The target is an NfeD-like C-terminal domain-containing protein from Actinomycetes.

Target sequence: MVGRVGELIHPTRGQDGPGEVRVKVRGGTEIFLAWSEQPLRPGTSVLIVGSRGARAVDVVPWSDLPDPR

Starting antibody Fv, numbered sequentially along each chain: VH: EVQLLESGGGLVQPGGSLRLSCAASGFTSGGYGSSWVRQAPGKGLEWVSSILEDADDIYYADSVKGRFTISRDNSKNTLYLQMNSLRAEDTAVYYCARPDDEDDDDLLGLVVWGQGTTVTVSS VL: QAVLTQPASLSASPGASASLTCTLRSGISVGRSLIYWYQQKPGSPPQYLLRYYTDSSKQQGSGVPSRFSGSKDASANAGILLISGLQSEDEADYYCMIAHSKSIVFGGGTKLTVL

Computed backbone of the complex, before any changes:
Amino acid sequence: MVGRVGELIHPTRGQDGPGEVRVKVRGGTEIFLAWSEQPLRPGTSVLIVGSRGARAVDVVPWSDLPDPR
Amino acid sequence: EVQLLESGGGLVQPGGSLRLSCAASGFTSGGYGSSWVRQAPGKGLEWVSSILEDADDIYYADSVKGRFTISRDNSKNTLYLQMNSLRAEDTAVYYCARPDDEDDDDLLGLVVWGQGTTVTVSS
Amino acid sequence: QAVLTQPASLSASPGASASLTCTLRSGISVGRSLIYWYQQKPGSPPQYLLRYYTDSSKQQGSGVPSRFSGSKDASANAGILLISGLQSEDEADYYCMIAHSKSIVFGGGTKLTVL
């Protein structure tokens, strides 16, 4: 999964909890729990940078989002 | 034995066109992420374009948008780069690269590389 | 301002260690970057070495010796490729690469000389 692009379907809450990312895979889509450093809104395009196991991944913004304070 | 072989390079005048091919062998058939990366003489690596496992996911470097078109024919295990409106600055060795079939599905993993094909754009 | 900055050259002695830096542009955090490293010898295509996000999310390229390792220096906003126990065959150009702004970006490369 690392290096794949996906789209958040539920928001991430930074350290307070995961969101959900939808990822296109061969033959369909899969949904993973998504953790990010900063909260991210649904619809954000993200890059998977790590795996936490148990269908949970670390994500970062794929597009140029402004750095939140 | 996983191998990539680029072809289609040559000498072309500015404004001309070329189509590059990258034939894959030893890979499983089907959709996979694939990329073109170029290197001008004496210069560093420059990403050109990628097509992901889903053929609707295509990305281009700003320097080539509108002039280059990446495509893939999975039945032939072949990646293409159509290059139009060529400029002197497009002169480079063009490499194709892709993830290894035996590893994870890293779309940005440029793990297996071909030997390159040379494109020269000059009057 | 370049997205990734690498020193143009670096020299080190056989048996020593070399620390190759890949500095990200202000506004791009190294902590949020998946960093790829490549080696290229003259006349040859690049070869994948490794990728690094964290110690728990990293990958060594197939056949790449363990003396090659990745890390990050958060205070310098830089990715690091460490080559320990330098050998003459490590003399090559080294590139870092990240995803940024719906693009793939390479650094300018560092020529490592072993002497």
């Amino acid at each position: 999964m690392v290096g794949r692009v996906g789209e958040l379907i539920h928001p991430t809450r930074g350290q307070d909890g995961p969101g959900e990312v939808r990822v296109k895979v061969r033959g369909g889509t899969e949904i993973f729990l998504a953790w990010s450093e900063q909260p991210l809104r649904p619809g954000t395009s993200v890059l998977i940078v790590g795996s936490r196991g148990a269908r949970a991944v670390d994500v970062v913004p794929w597009s140029d989002l402004p750095d939140p304070r | 034995e996983v191998q990539l072989l680029e072809s289609g390079g040559g000498l072309v005048q500015p404004g001309g066109s070329l189509r590059l091919s990258c034939a894959a062998s030893g890979f499983t058939s089907g959709g996979y992420g694939s990329s073109w990366v170029r290197q001008a003489p004496g210069k560093g690596l420059e990403w050109v374009s990628s097509i992901l496992e889903d053929a609707d996911d295509i990305y281009y470097a700003d320097s080539v948008k509108g002039r280059f078109t990446i495509s893939r024919d999975n039945s032939k295990n072949t990646l293409y780069l159509q290059m139009n409106s060529l400029r002197a600055e497009d002169t480079a060795v063009y490499y194709c690269a892709r993830p290894d079939d035996e590893d994870d599905d890293d779309l940005l993993g440029l793990v297996v590389w071909g030997q390159g094909t040379t494109v020269t754009v000059s009057s | 301002q370049a997205v990734l900055t690498q020193p143009a050259s670096l020299s080190a002695s056989p048996g020593a260690s070399a620390s190759l830096t890949c500095t990200l542009r202000s506004g791009i955090s190294v902590g949020r970057s998946l960093i790829y490293w490549y080696q290229q010898k003259p006349g040859s295509p690049p070869q994948y070495l490794l990728r690094y996000y964290t110690d728990s999310s990293k990958q060594q390229g197939s056949g790449v010796p363990s003396r090659f390792s990745g890390s990050k220096d958060a205070s310098a906003n830089a990715g690091i490729l460490l080559i320990s126990g330098l050998q003459s065959e490590d003399e090559a150009d080294y590139y870092c690469m990240i995803a940024h702004s719906k693009s793939i970006v390479f650094g300018g490369g560092t020529k490592l000389t072993v002497l």

All structures and shifts in binding described here are computed predictions, not measurements.

What does VL p.Gly31Arg do at a CDR-L1 position with no steady target contact?

Prediction: The modelled interaction gets stronger, and this mutant becomes the incumbent, the design on which further changes are made. The arginine forms a salt bridge with target Glu37, so a positive charge reaching this acid probably helps.

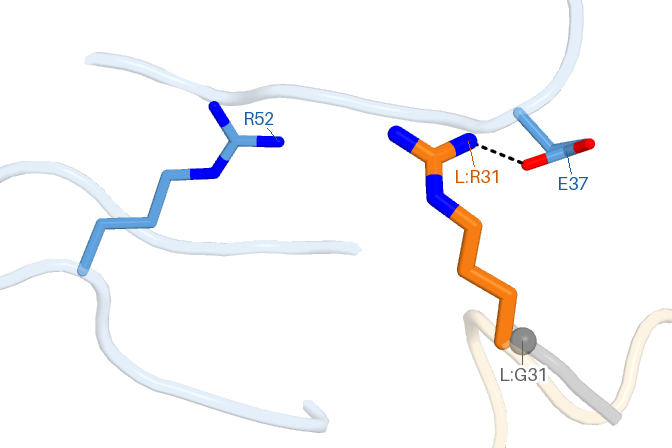
VL p.Gly31Arg near target Glu37 and Arg52, with the old binder overlaid on the new pose (old residue gray, new orange, target blue). The close-ups each come from a single predicted structure, whose polar contacts are dashed; the text goes by what most predictions agree on, which may be fewer bonds.

What follows from VH p.Leu108Phe in CDR-H3, where leucine rests against target Gly3?

Prediction: The mutant outperforms the incumbent in silico and replaces it. Phenylalanine contacts target Val5, Leu47 and Trp62, suggesting that its broad ring fills this hydrophobic patch more fully.

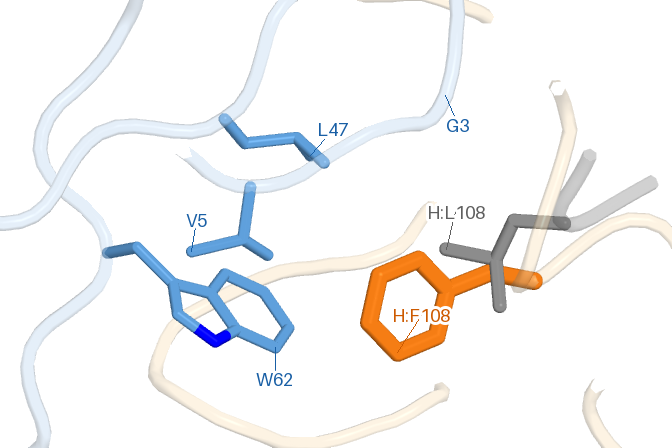
VH p.Leu108Phe with target Gly3, Val5, Leu47 and Trp62.

How does VL p.Ala99Leu fare, given that this CDR-L3 alanine sits against target Trp62?

Prediction: Modelled binding is greatly reduced. Leucine touches target Leu47 as well as Trp62, but VH Tyr59 loses its hold on that tryptophan. The extra bulk may crowd an already snug site.

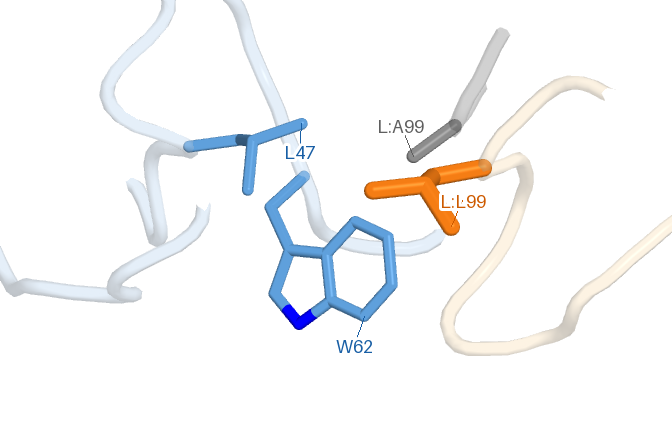
VL p.Ala99Leu beside target Leu47 and Trp62.

In CDR-L2, VL Tyr53 lies against target Val49, Gly50 and Asp58 and hydrogen-bonds to the aspartate. What does p.Tyr53Met do?

Prediction: It underperforms badly in silico, and no reliable bound arrangement emerges. Methionine lacks both the flat ring and the hydroxyl, either of which may be needed here.

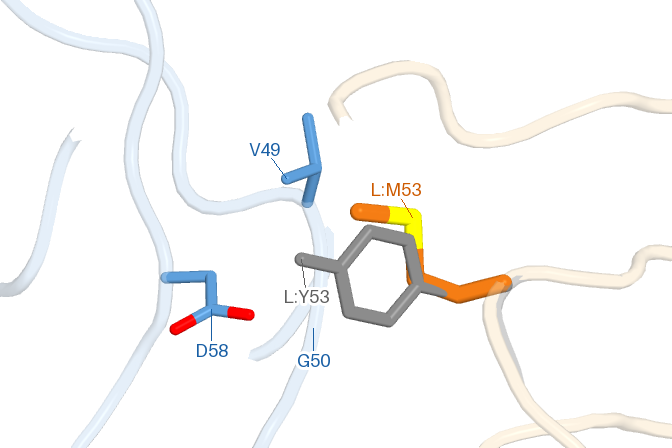
VL p.Tyr53Met overlaid on the incumbent's pose, with target Val49, Gly50 and Asp58.

What about VL p.His100Phe, at a CDR-L3 position that only grazes target Trp62?

Prediction: The modelled interaction gets weaker. Phenylalanine makes equally marginal contact with the tryptophan, so the contacts do not explain the loss.

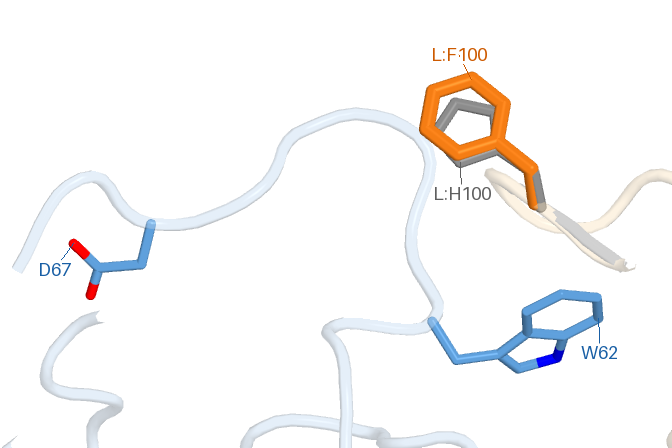
VL p.His100Phe with target Trp62 and Asp67.

What happens when VL p.Ile28Val, at a CDR-L1 site without steady target contact, accompanies VL p.Tyr53Lys, replacing the ring against target Val49, Gly50 and Asp58?

Prediction: Computed binding is sharply reduced, and the complex cannot be placed with confidence. Lysine could in principle pair with the aspartate, but as with methionine, the missing tyrosine is the likely problem. A contribution from VL Val28 cannot be excluded.

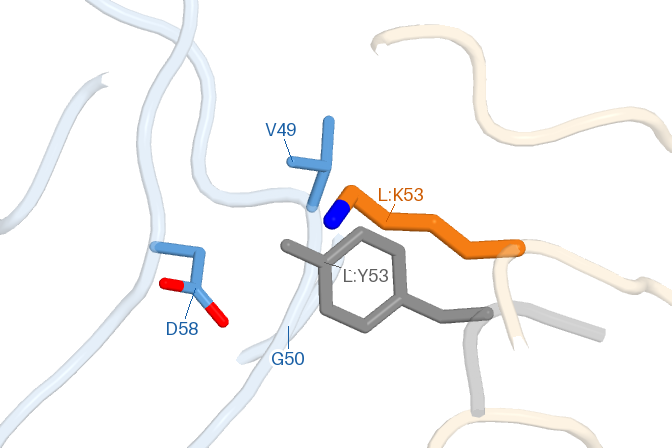
VL p.Tyr53Lys with target Val49, Gly50 and Asp58.

Does VL p.Leu34Ile matter, where the CDR-L1 leucine touches target Val49?

Prediction: The mutant underperforms in silico. Isoleucine keeps that contact, but VH Phe108 loses target Val5, and VH Asp105 loses its salt bridge to target Arg4. Branching nearer the backbone may alter the fit across the interface.

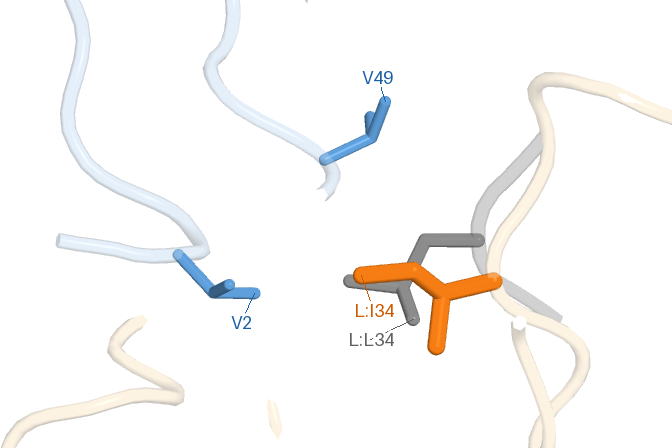
VL p.Leu34Ile near target Val2 and Val49.

VH Tyr32 in CDR-H1 brushes target Arg26, while VL Ser101 in CDR-L3 hydrogen-bonds to the backbone of target Ser63. What comes of combining VH p.Tyr32Pro and VL p.Ser101Asn?

Prediction: Modelled binding is improved, and both changes enter the incumbent. The proline has no steady target contact, the asparagine rests against target Asp64, and VL Lys102 gains a backbone hydrogen bond with target Trp62. This mutant alone cannot show which change helps.

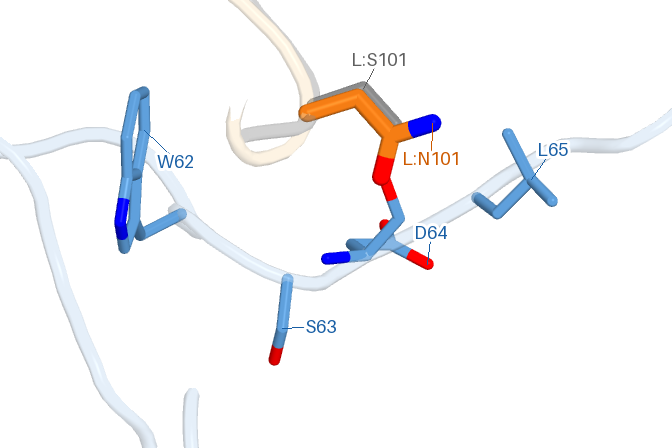
VL p.Ser101Asn with target Trp62, Ser63, Asp64 and Leu65.

How do VL p.Ala99Leu and VL p.Lys102Arg fare together in CDR-L3, where both old residues touch target Trp62, and the lysine also bonds to its backbone and touches target Ser63?

Prediction: The modelled interaction gets much weaker. The binder shifts, leaving leucine against target Leu47 and arginine against target Trp62 without the backbone bond. VH Tyr59 again loses the tryptophan, which fits crowding by leucine, although the arginine's part is unresolved.

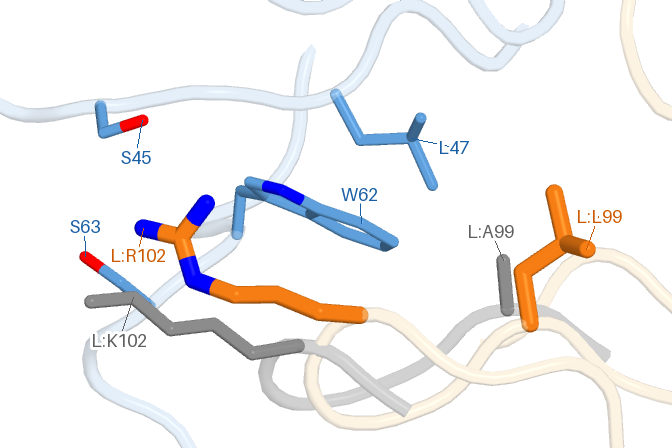
VL p.Ala99Leu and p.Lys102Arg with target Ser45, Leu47, Trp62 and Ser63.

What if VL p.Asn101Ser restores serine where asparagine now touches target Asp64?

Prediction: Computed binding is essentially unchanged, and the incumbent keeps asparagine. Serine regains its hydrogen bond to the backbone of target Ser63. Either polar residue seems to serve, which points to VH p.Tyr32Pro as the source of the earlier gain, perhaps through loop shape.

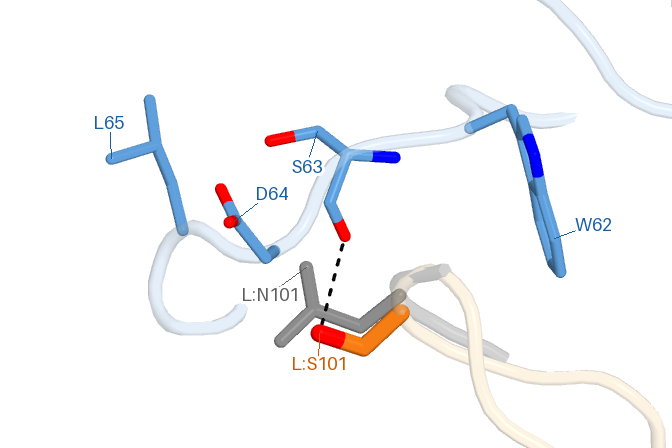
VL p.Asn101Ser with target Trp62, Ser63, Asp64 and Leu65.

VH Leu107 in CDR-H3 lies along target Arg4 and shares a backbone hydrogen bond with target Gly3. What does VH p.Leu107Asp do alongside VL p.Asn101Ser, beside target Asp64?

Prediction: The pair underperforms by a wide margin in silico. Yet aspartate keeps both contacts, adding a salt bridge to target Arg4 and a hydrogen bond to the backbone of target Val5, while serine bonds with the backbone of target Trp62. Since serine alone is neutral, aspartate is the likely cause. Stripping water from its charge may cost more than the new bonds repay.

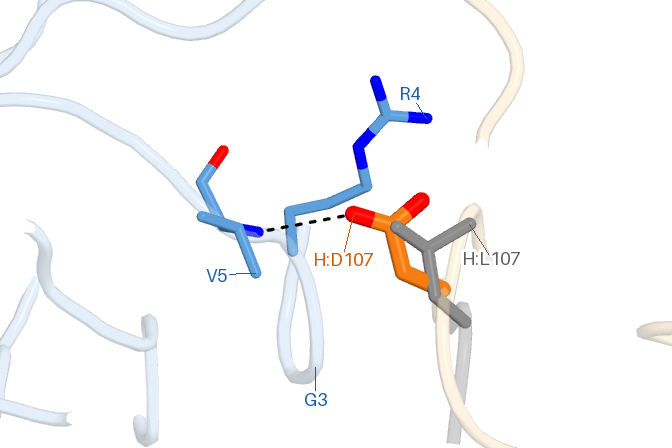
VH p.Leu107Asp with target Gly3, Arg4 and Val5.

VH Tyr59 in CDR-H2 touches and hydrogen-bonds to target Trp62, and VH Phe108 covers target Val5, Leu47 and Trp62. What results from p.Tyr59Thr with p.Phe108Leu?

Prediction: Expected binding is greatly reduced. The binder moves, threonine has no lasting target contact, and leucine retains only target Leu47. Removing two rings from around the tryptophan probably explains the drop, though their shares cannot be separated.

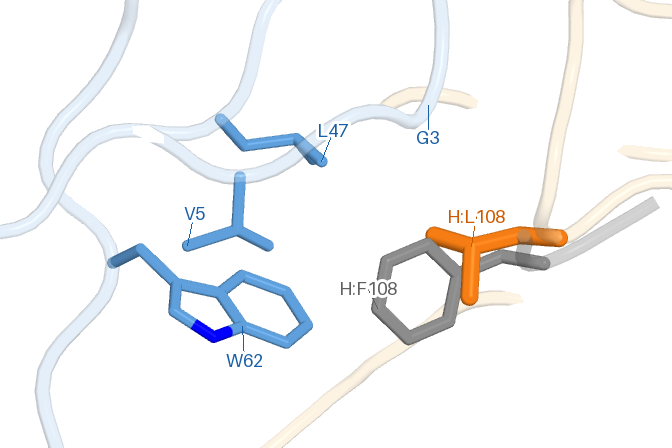
VH p.Phe108Leu with target Gly3, Val5, Leu47 and Trp62.

What is the effect of VH p.Asp106Gly, where the CDR-H3 aspartate only skims target Val2 and Gly3?

Prediction: The modelled interaction becomes far weaker. Glycine also makes little contact, but the binder shifts, and VH Asp104 loses its salt bridge to target Arg26. The aspartate at VH position 106 may help shape the loop for its neighbours.

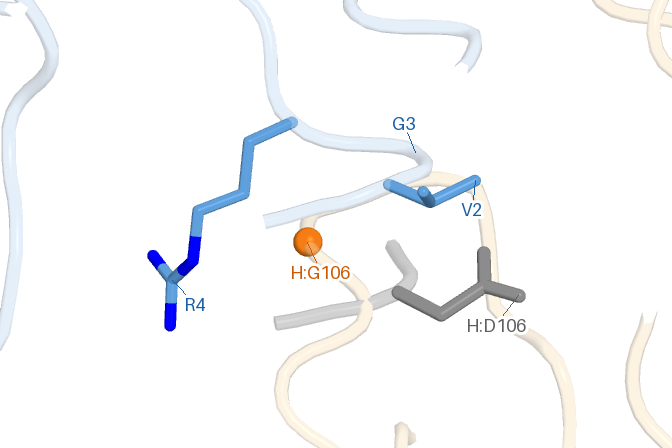
VH p.Asp106Gly near target Val2, Gly3 and Arg4.

How does VL p.Ala99Asp compare with the alanine against target Trp62?

Prediction: It underperforms severely in silico, with no dependable model of the complex. A charge is probably unwelcome among these hydrophobic groups, and the result with leucine suggests that space is limited too.

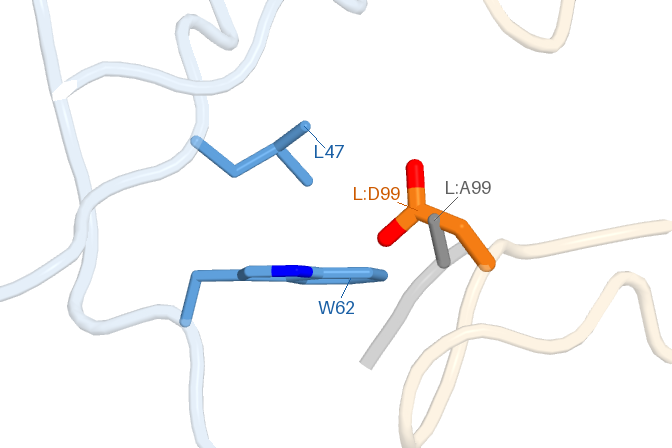
VL p.Ala99Asp beside target Leu47 and Trp62.

VH Asp54 in CDR-H2 forms a salt bridge with target Lys24, and VH Asp106 lightly touches target Val2 and Gly3. What do p.Asp54Lys and p.Asp106Ile do together?

Prediction: Computed binding falls steeply, and the binder's placement is uncertain. Lysine could repel target Lys24 and isoleucine could disturb CDR-H3, but neither change is tested alone.

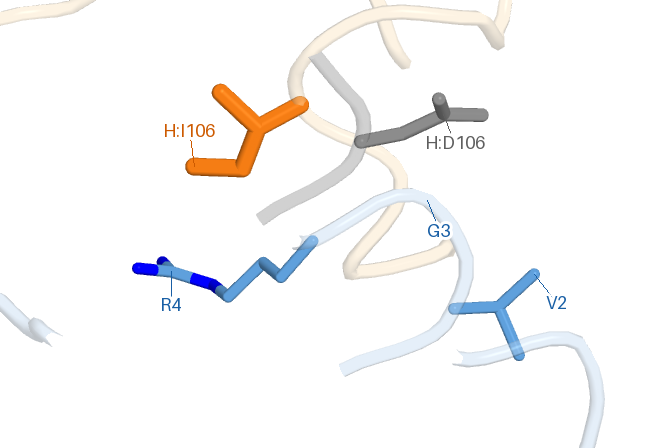
VH p.Asp106Ile with target Val2, Gly3 and Arg4.

What does VH p.Asp106Ser do at that same glancing contact with target Val2 and Gly3?

Prediction: A much weaker modelled interaction results. Serine stays at the fringe, while the binder shifts and VH Leu107 leaves target Arg4. As neither glycine nor serine substitutes, the loop may depend on the carboxylate itself.

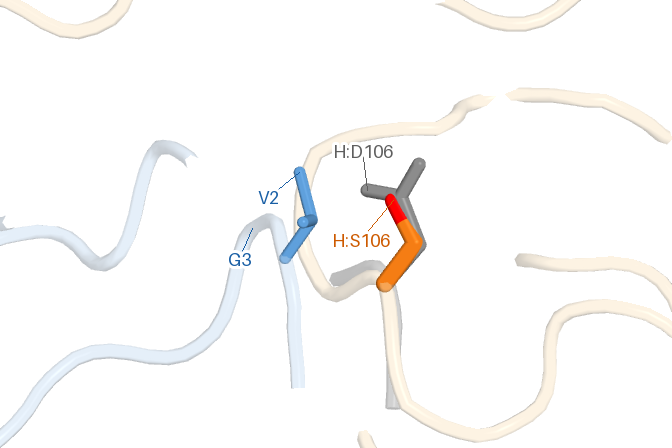
VH p.Asp106Ser near target Val2 and Gly3.

Which design comes out best overall?

The incumbent carrying VH p.Tyr32Pro, VH p.Leu108Phe, VL p.Gly31Arg and VL p.Ser101Asn far outperforms the starting design in silico, and its interface is modelled with confidence.

Final sequence: VH: EVQLLESGGGLVQPGGSLRLSCAASGFTSGGPGSSWVRQAPGKGLEWVSSILEDADDIYYADSVKGRFTISRDNSKNTLYLQMNSLRAEDTAVYYCARPDDEDDDDLFGLVVWGQGTTVTVSS VL: QAVLTQPASLSASPGASASLTCTLRSGISVRRSLIYWYQQKPGSPPQYLLRYYTDSSKQQGSGVPSRFSGSKDASANAGILLISGLQSEDEADYYCMIAHNKSIVFGGGTKLTVL

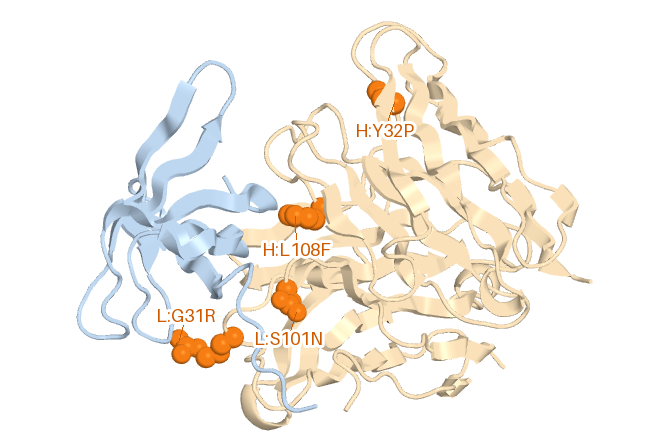
The whole final complex, with the target pale blue, the binder pale orange and side chains that differ from the start as orange spheres.

What does this target want from a binder?

The predictions favor aromatic rings on its hydrophobic surfaces: VH Phe108 over target Val5, Leu47 and Trp62, VH Tyr59 against that tryptophan, and VL Tyr53 across target Val49 and Gly50 with a hydrogen bond to Asp58. Beside them, they favor small VL Ala99 and leucines at VL 34 and VH 107.

Acidic residues meet the target's basic ones in the model: VH Glu53 and Asp105 pair with target Arg4, VH Asp54 with target Lys24, and VH Asp104 with target Arg26. VL Arg31 is favored over glycine, though its salt bridge does not persist in the final model. VH Asp106, VL His100 and probably VH Pro32 are preferred despite little direct contact, while VL 101 accepts serine or asparagine.

The predictions argue against removing the interface rings, adding bulk or charge at VL 99, replacing VH Asp106, or trading VH Leu107 for an acid, even when that creates extra polar bonds.